The target is an OprD family porin from the Acinetobacter calcoaceticus/baumannii complex, possibly only part of the full protein: MSPDVQASYYFTQLKDTYDQHYLGGKVTKSFGKGKFTSDLRYFNSYDLGQALVGSISNQMYTSSFSYQLKHHLFNVGYQKVDGSEALPYLKGAGPYTPTTVMVSYFSLPHESTWWLRYDYNFAGLGLPGLVLSNKYLHGFNARIAGNSAEKKEWEGDTELAYTM

The starting design is an 81-residue minibinder: EPSYFAFFLKRRGGDIVFDFVAIDGDDAEFFRELDREARQNRFRSVREVRRFLRRRRRRYPDYDDIFDIVDFALDIFDAFF

This is the structural model for those sequences.
């Protein structure tokens, strides 16, 4: 079976605020008894017009690598914000990053983030529709405007989702 | 219409966030009320989340299965975080 290759480009513009270009690539390929996925994403954001939320010059890239074996998903990744401002985004828009969580987006200025994730699909134990996800994220090197001290953050997430 | 629910336990620093996603279906009001009440709390430990859940289980006796599932997820969360 040939690898599944997906590429995406999105452009978002908020008048007098910012432009954002998104470029994404995902490759899924059989590897051993499972499937390996590489998911790379890039964001380039800059202010335009009247710059109503201020000057923006921000690049962010995300690397995510997954291995699906039967009902198990193993995932690791890394994300880097290159810029003196946080990544701009529209509230309520779907997450385009693997780091988007309920409390933090791990996209502070200069922030580097790595994470580990494990999912189990309970169809493997006779409970289709039920998925458990555990994720640990660690962000470092974040520097917020007006404060040169490094900020570190971590988050542990447990999600249980059921679809009928 | 298919029913969906999810809940999230997140720890960052000394705080725990406990959220439910509202679902469409027969139980939507229950999930919305539970989520609203959880968001009004600041949980600092798993013990506080368990106490909150025990009080809510008594008020909603017809939802024991849901509370059992939430307790299972909380056990997993507590073991790792």

The site centres on the target strand from Trp154 to Thr163, followed by Met164. The binder's first strand pairs with it through backbone hydrogen bonds from Ser3, Phe5, Phe7, Leu9 and Arg11. The binder's third helix and C-terminal Phe81 rest on nearby target residues, including Phe122, Leu132, Tyr136, Thr158 and Leu160.

All structures and effects come from computational prediction, and nothing is measured in the laboratory. Each round mutates the best design so far, the incumbent, and is compared with it. Mutations always refer to the binder.

## Round 1

The predicted effect of Phe7→Ile on binding is an improvement. Isoleucine keeps both the backbone hydrogen bond and the packing with target Leu160, while binder Lys10 loses contact with target Val103. The contacts do not explain the gain, although β-branched residues generally suit strands. This variant becomes the incumbent.

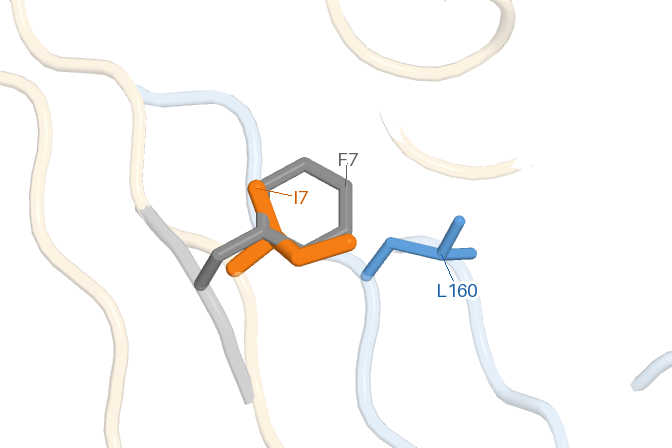
Phe7→Ile beside target Leu160, with the old side chain in gray, the new one in orange and target residues in blue. These views use one predicted model apiece and draw its polar contacts as dashes; the text counts only contacts that most of the models share.

## Round 2

Compared with the incumbent, the binder carrying Phe77→Val shows a large loss of predicted affinity. Phe77, in the third helix, lies against target Thr158, and with valine the model cannot place the binder reliably. The smaller side chain may fail to fill this space, and it also suits a helix less well.

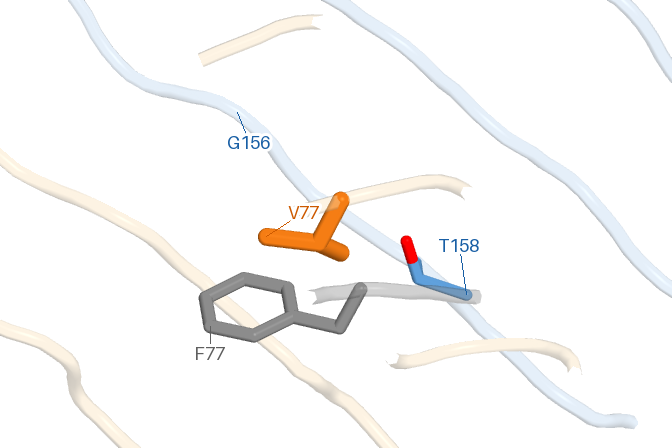
Phe77→Val with target Gly156 and Thr158.

## Round 3

Ser3→Ile/Phe5→Tyr/Phe81→Gln seems to hurt predicted binding badly. In the incumbent, Ser3 and Phe5 pair with target Met164 and Tyr162, and Phe81 covers target Tyr136, Gly156 and Asp157. No credible complex emerges. Replacing the terminal ring with a polar amide is a plausible cause, but the mutations cannot be separated.

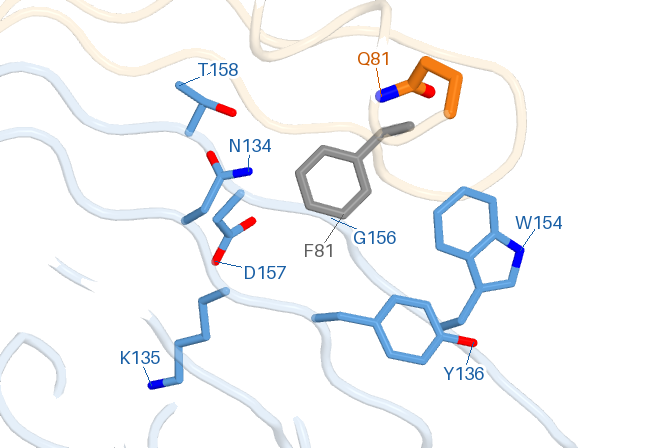
Phe81→Gln, overlaid on the earlier pose, near target Tyr136, Gly156 and Asp157.

## Round 4

After Arg11→Met, the binder is predicted to bind more loosely. Methionine retains the packing on target Trp154 and the backbone bond to target Gly156. Elsewhere, binder Lys10 gains a salt bridge with target Glu155, and Ile7 stops packing on target Leu160. Arginine's charge may suit this acidic, aromatic stretch, although the contacts do not establish that.

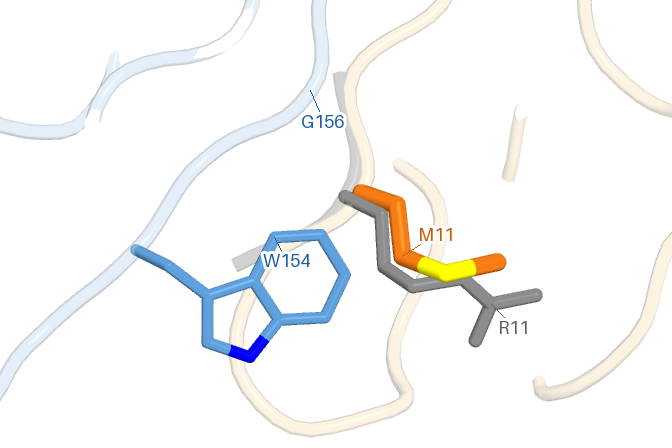
Arg11→Met with target Trp154 and Gly156.

## Round 5

The Ala73→Gly variant looks like a worse binder than the incumbent in the model. Alanine packs on target Leu160, whereas glycine only grazes Leu160 and Thr158. Binder Ile7 also loses its Leu160 packing. Removing the methyl group probably leaves a gap and makes the third helix more flexible.

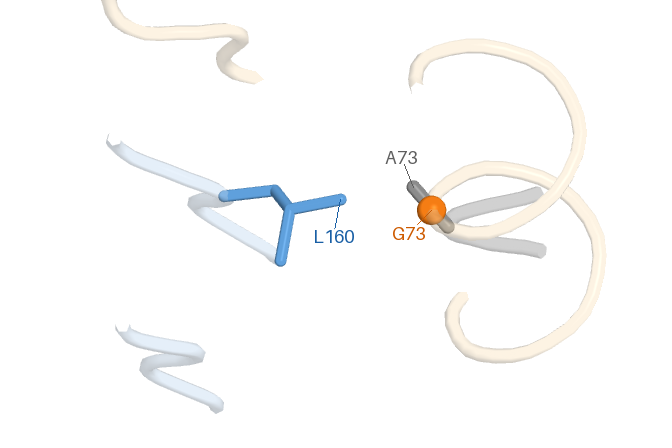
Ala73→Gly beside target Leu160.

## Round 6

Judged against the incumbent, the computed effect of Phe5→Asn is neutral. Asparagine keeps the backbone bond to target Tyr162 but gives up the ring's packing against it. Binder Tyr4 trades its contact with target Thr163 for a hydrogen bond to target Glu159, which may compensate. Ile7 again loses its Leu160 packing, so that loss need not carry a penalty. The incumbent stays.

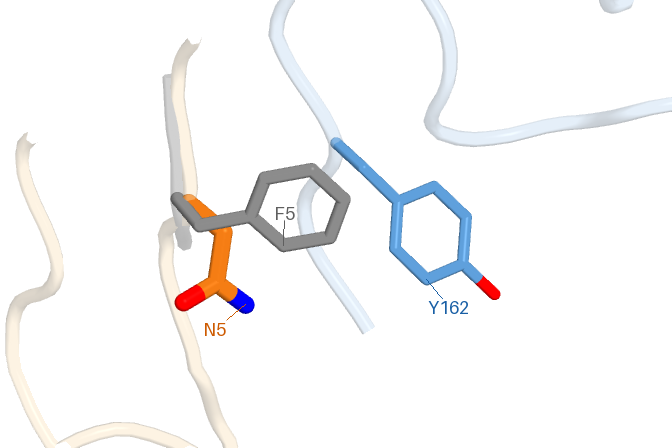
Phe5→Asn beside target Tyr162.

## Round 7

The binder carrying Phe8→Leu/Arg11→Phe/Arg12→Lys/Ile76→Val shows a large drop in predicted affinity. Leu8 and Val76 preserve the packing on target Glu159 and Leu132, respectively. Phe11 keeps the old contacts and adds packing on target Tyr136 and Gly156. Lys12 retains the salt bridge to target Glu153 and reaches target Val103 and Ser104, while binder Phe80 meets target Asn134.

These added contacts leave the decline unexplained. Losing Arg11 may contribute, as round 4 suggests.

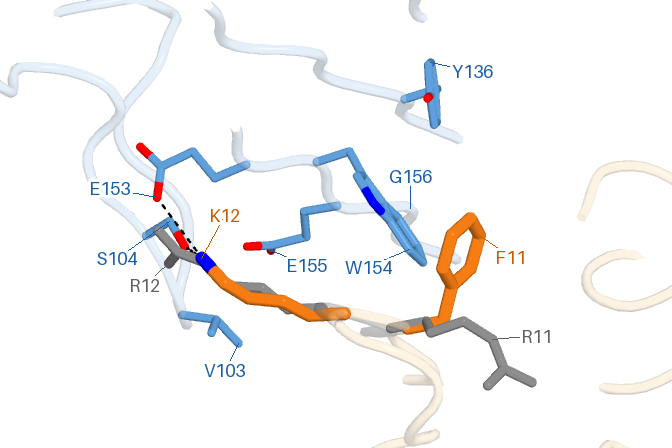
Arg11→Phe/Arg12→Lys with target Val103, Ser104, Tyr136, Glu153 and Trp154.

## Round 8

Phe77→Asp appears severely damaging to modelled binding. The ring that rests on target Thr158 becomes a short carboxylate, and the binder has no dependable placement. Because nonpolar valine also fails here, the loss of a large hydrophobic side chain is a likelier common cause than charge.

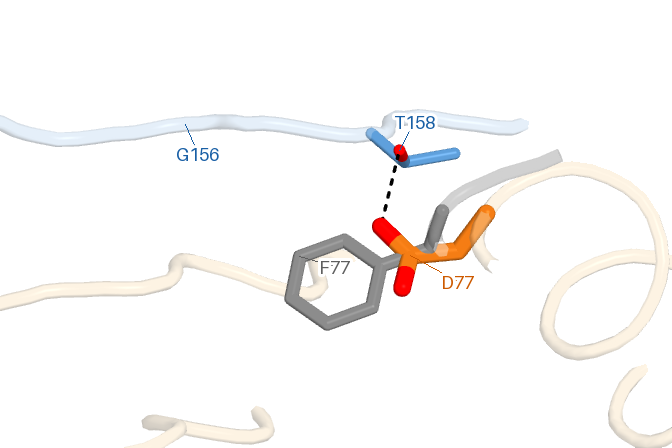
Phe77→Asp with target Gly156 and Thr158.

## Round 9

After Ser3→Thr/Leu9→Glu/Phe81→Ser, the binder is expected to bind far more loosely, and its position becomes uncertain. Ser3 and Leu9 normally pair through their backbones with target Met164 and Thr158. Glutamate would bring negative charge near an already acidic strand, and serine removes the ring that meets target Tyr136. Either could contribute, but neither is tested alone.

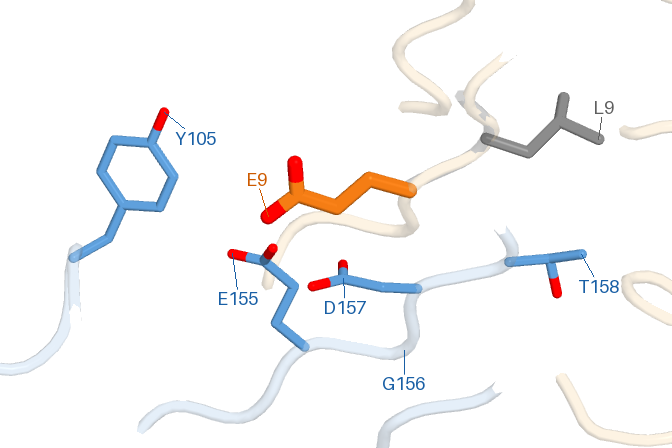
Leu9→Glu, overlaid on the earlier pose, near target Glu155, Asp157 and Thr158.

## Round 10

The Ile7→Leu/Lys10→Gln/Phe77→Thr variant looks like a much worse binder in the prediction, which yields no reliable complex. Leucine removes the β-branching opposite target Leu160, and glutamine removes a positive charge beside target Glu155 and Asp157. Given rounds 2 and 8, losing Phe77 from target Thr158 could be enough by itself.

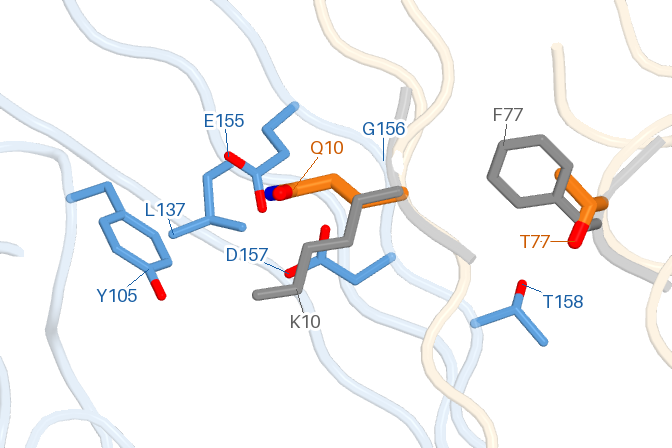
Lys10→Gln/Phe77→Thr, overlaid on the earlier pose, near target Glu155, Asp157 and Thr158.

## Round 11

The predicted effect of Ser3→Phe/Leu9→His/Phe77→Pro/Phe81→Leu is a large reduction in binding. The mutations alter two strand-pairing residues and remove the rings facing target Thr158 and Tyr136. Proline is also likely to disrupt the third helix. With no trustworthy model of the complex, the individual contributions remain unknown.

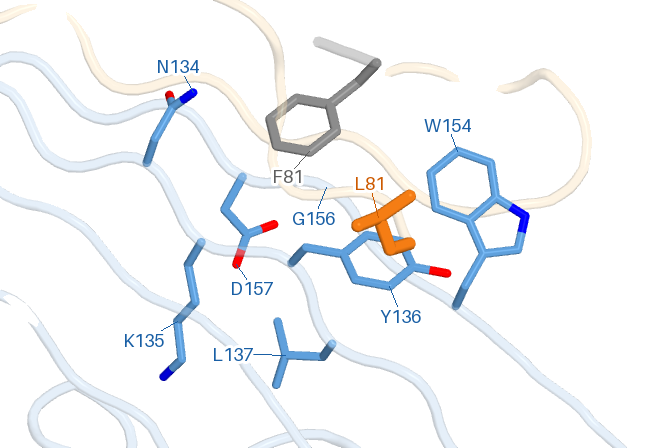
Phe81→Leu, overlaid on the earlier pose, near target Tyr136, Gly156 and Asp157.

## Round 12

Relative to the incumbent, the binder carrying Ser3→Asp/Ala6→Arg/Ala73→Val shows a gain in predicted affinity. Where Ala6 touched target Ala161, arginine lies along target Glu159 and forms a salt bridge with it. Val73 maintains the contact with target Leu160 using a larger side chain, although Ile7 no longer packs there. Asp3 loses the backbone bond to target Met164 and only brushes Tyr162.

The new charge pair and fuller packing at position 73 are plausible contributors, but neither is isolated. All three mutations enter the incumbent.

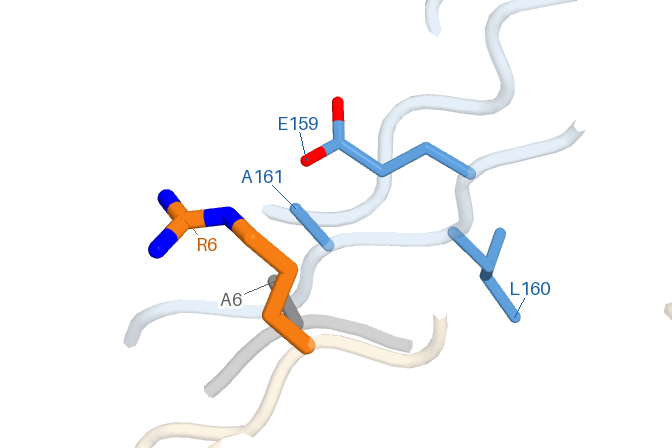
Ala6→Arg with target Glu159, Leu160 and Ala161.

## Round 13

Asp3→Ser/Ile7→Phe/Gly13→Arg/Val46→Ile seems to hurt computed binding. Ser3 remains marginal, Phe7 keeps the backbone bond to target Leu160, and position 46 makes no lasting target contact with either residue. Unlike glycine, Arg13 forms a salt bridge with target Glu153, but it also approaches the like-charged target Lys151.

Binder Arg6, Lys10 and Ile76 lose packing on target Glu159, Glu155 and Thr158, respectively. These losses, the repulsion and the reversal of round 1 could each play a part.

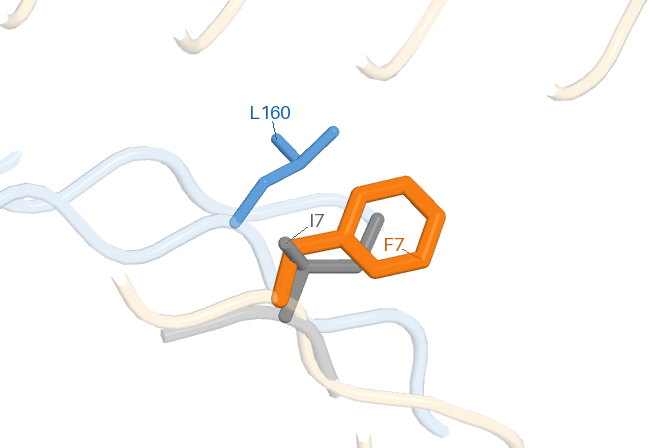
Ile7→Phe beside target Leu160.

## Round 14

After Phe5→Trp/Lys10→Arg/Gly13→Pro/Asp24→Asn, the binder is predicted to bind more tightly. Trp5 keeps the contacts with target Tyr162 and extends to target Leu130 and Leu160. Arg10 lies against target Glu155 and Asp157, as lysine did. Pro13 packs on target Trp154, which glycine scarcely reached, and position 24 still has no steady target contact. Binder Arg12 loses its salt bridge to target Glu153 and pairs with Glu155.

Broader hydrophobic coverage and a stiffer loop may explain the gain, though no mutation can take sole credit. This variant becomes the incumbent.

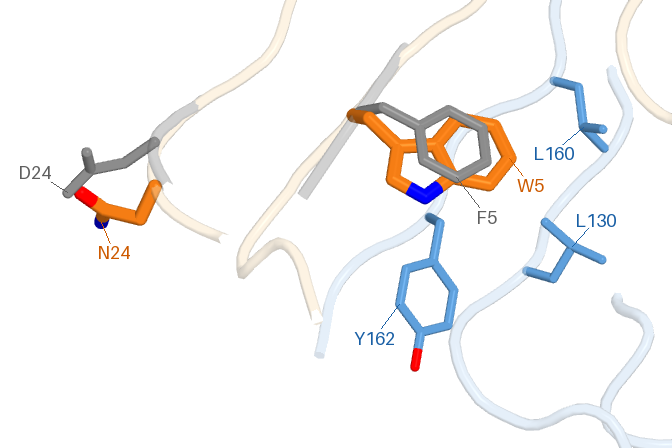
Phe5→Trp/Asp24→Asn, shown with target Leu130, Leu160 and Tyr162.

## Round 15

The Arg6→Tyr/Arg11→Met/Arg12→Ser variant looks like a far worse binder than the incumbent in the model, and no convincing complex forms. In the incumbent, Arg6 and Arg12 form salt bridges with target Glu159 and Glu155, and Arg11 rests on target Trp154. Removing these positive charges probably spoils the match to the acidic strand. Only Arg11→Met is also tested alone, in round 4, where it is unfavorable.

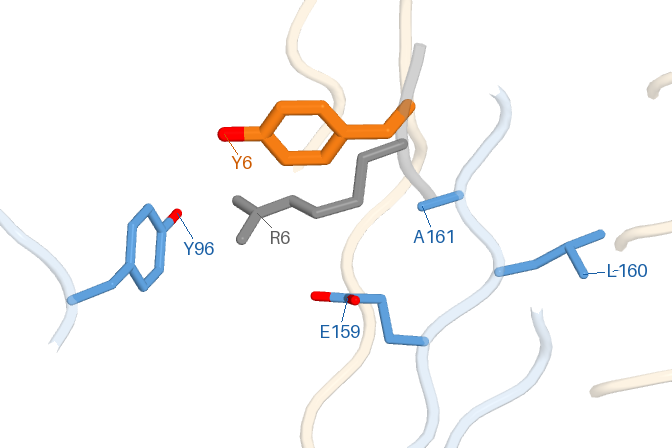
Arg6→Tyr, overlaid on the earlier pose, near target Tyr96, Glu159, Leu160 and Ala161.

## Final design

The best design overall is the round 14 variant: EPDYWRIFLRRRPGDIVFDFVAINGDDAEFFRELDREARQNRFRSVREVRRFLRRRRRRYPDYDDIFDIVDFVLDIFDAFF

It carries Ser3→Asp/Phe5→Trp/Ala6→Arg/Phe7→Ile/Lys10→Arg/Gly13→Pro/Asp24→Asn/Ala73→Val. Its predicted binding is far better than that of the starting design, and its interface is modelled with confidence. In this model, Asp3 makes the backbone bond to target Met164.

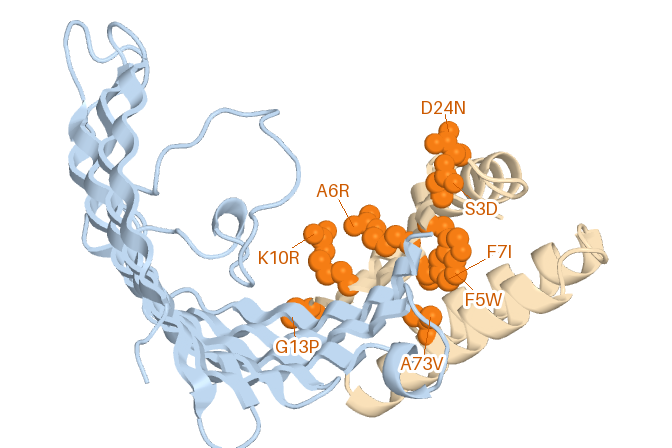
The final complex, with the target in pale blue, the binder in pale orange and side chains that differ from the start as orange spheres.

## What the predictions favor

The predictions favor a binder strand that pairs along target Gly156 to Met164 and offers positive side chains to its acidic residues. Binder Arg6 faces target Glu159, Arg10 and Arg12 lie by Glu155, and Arg11 rests on Trp154. Isoleucine is preferred to phenylalanine at position 7. Position 5 tolerates asparagine, while Trp5 and Pro13 add hydrophobic contacts as part of a favorable combination.

From the binder's third helix and terminus, the models favor Phe77 against target Thr158, a small hydrophobic side chain at position 73 against Leu160, and Phe81 against Tyr136. The evidence is strongest for Phe77, since Phe81 is only ever changed alongside other residues. The changes to avoid are shrinking Phe77, placing glycine at position 73 and stripping positive charge from the pairing strand. Extra contacts alone do not guarantee better predicted binding.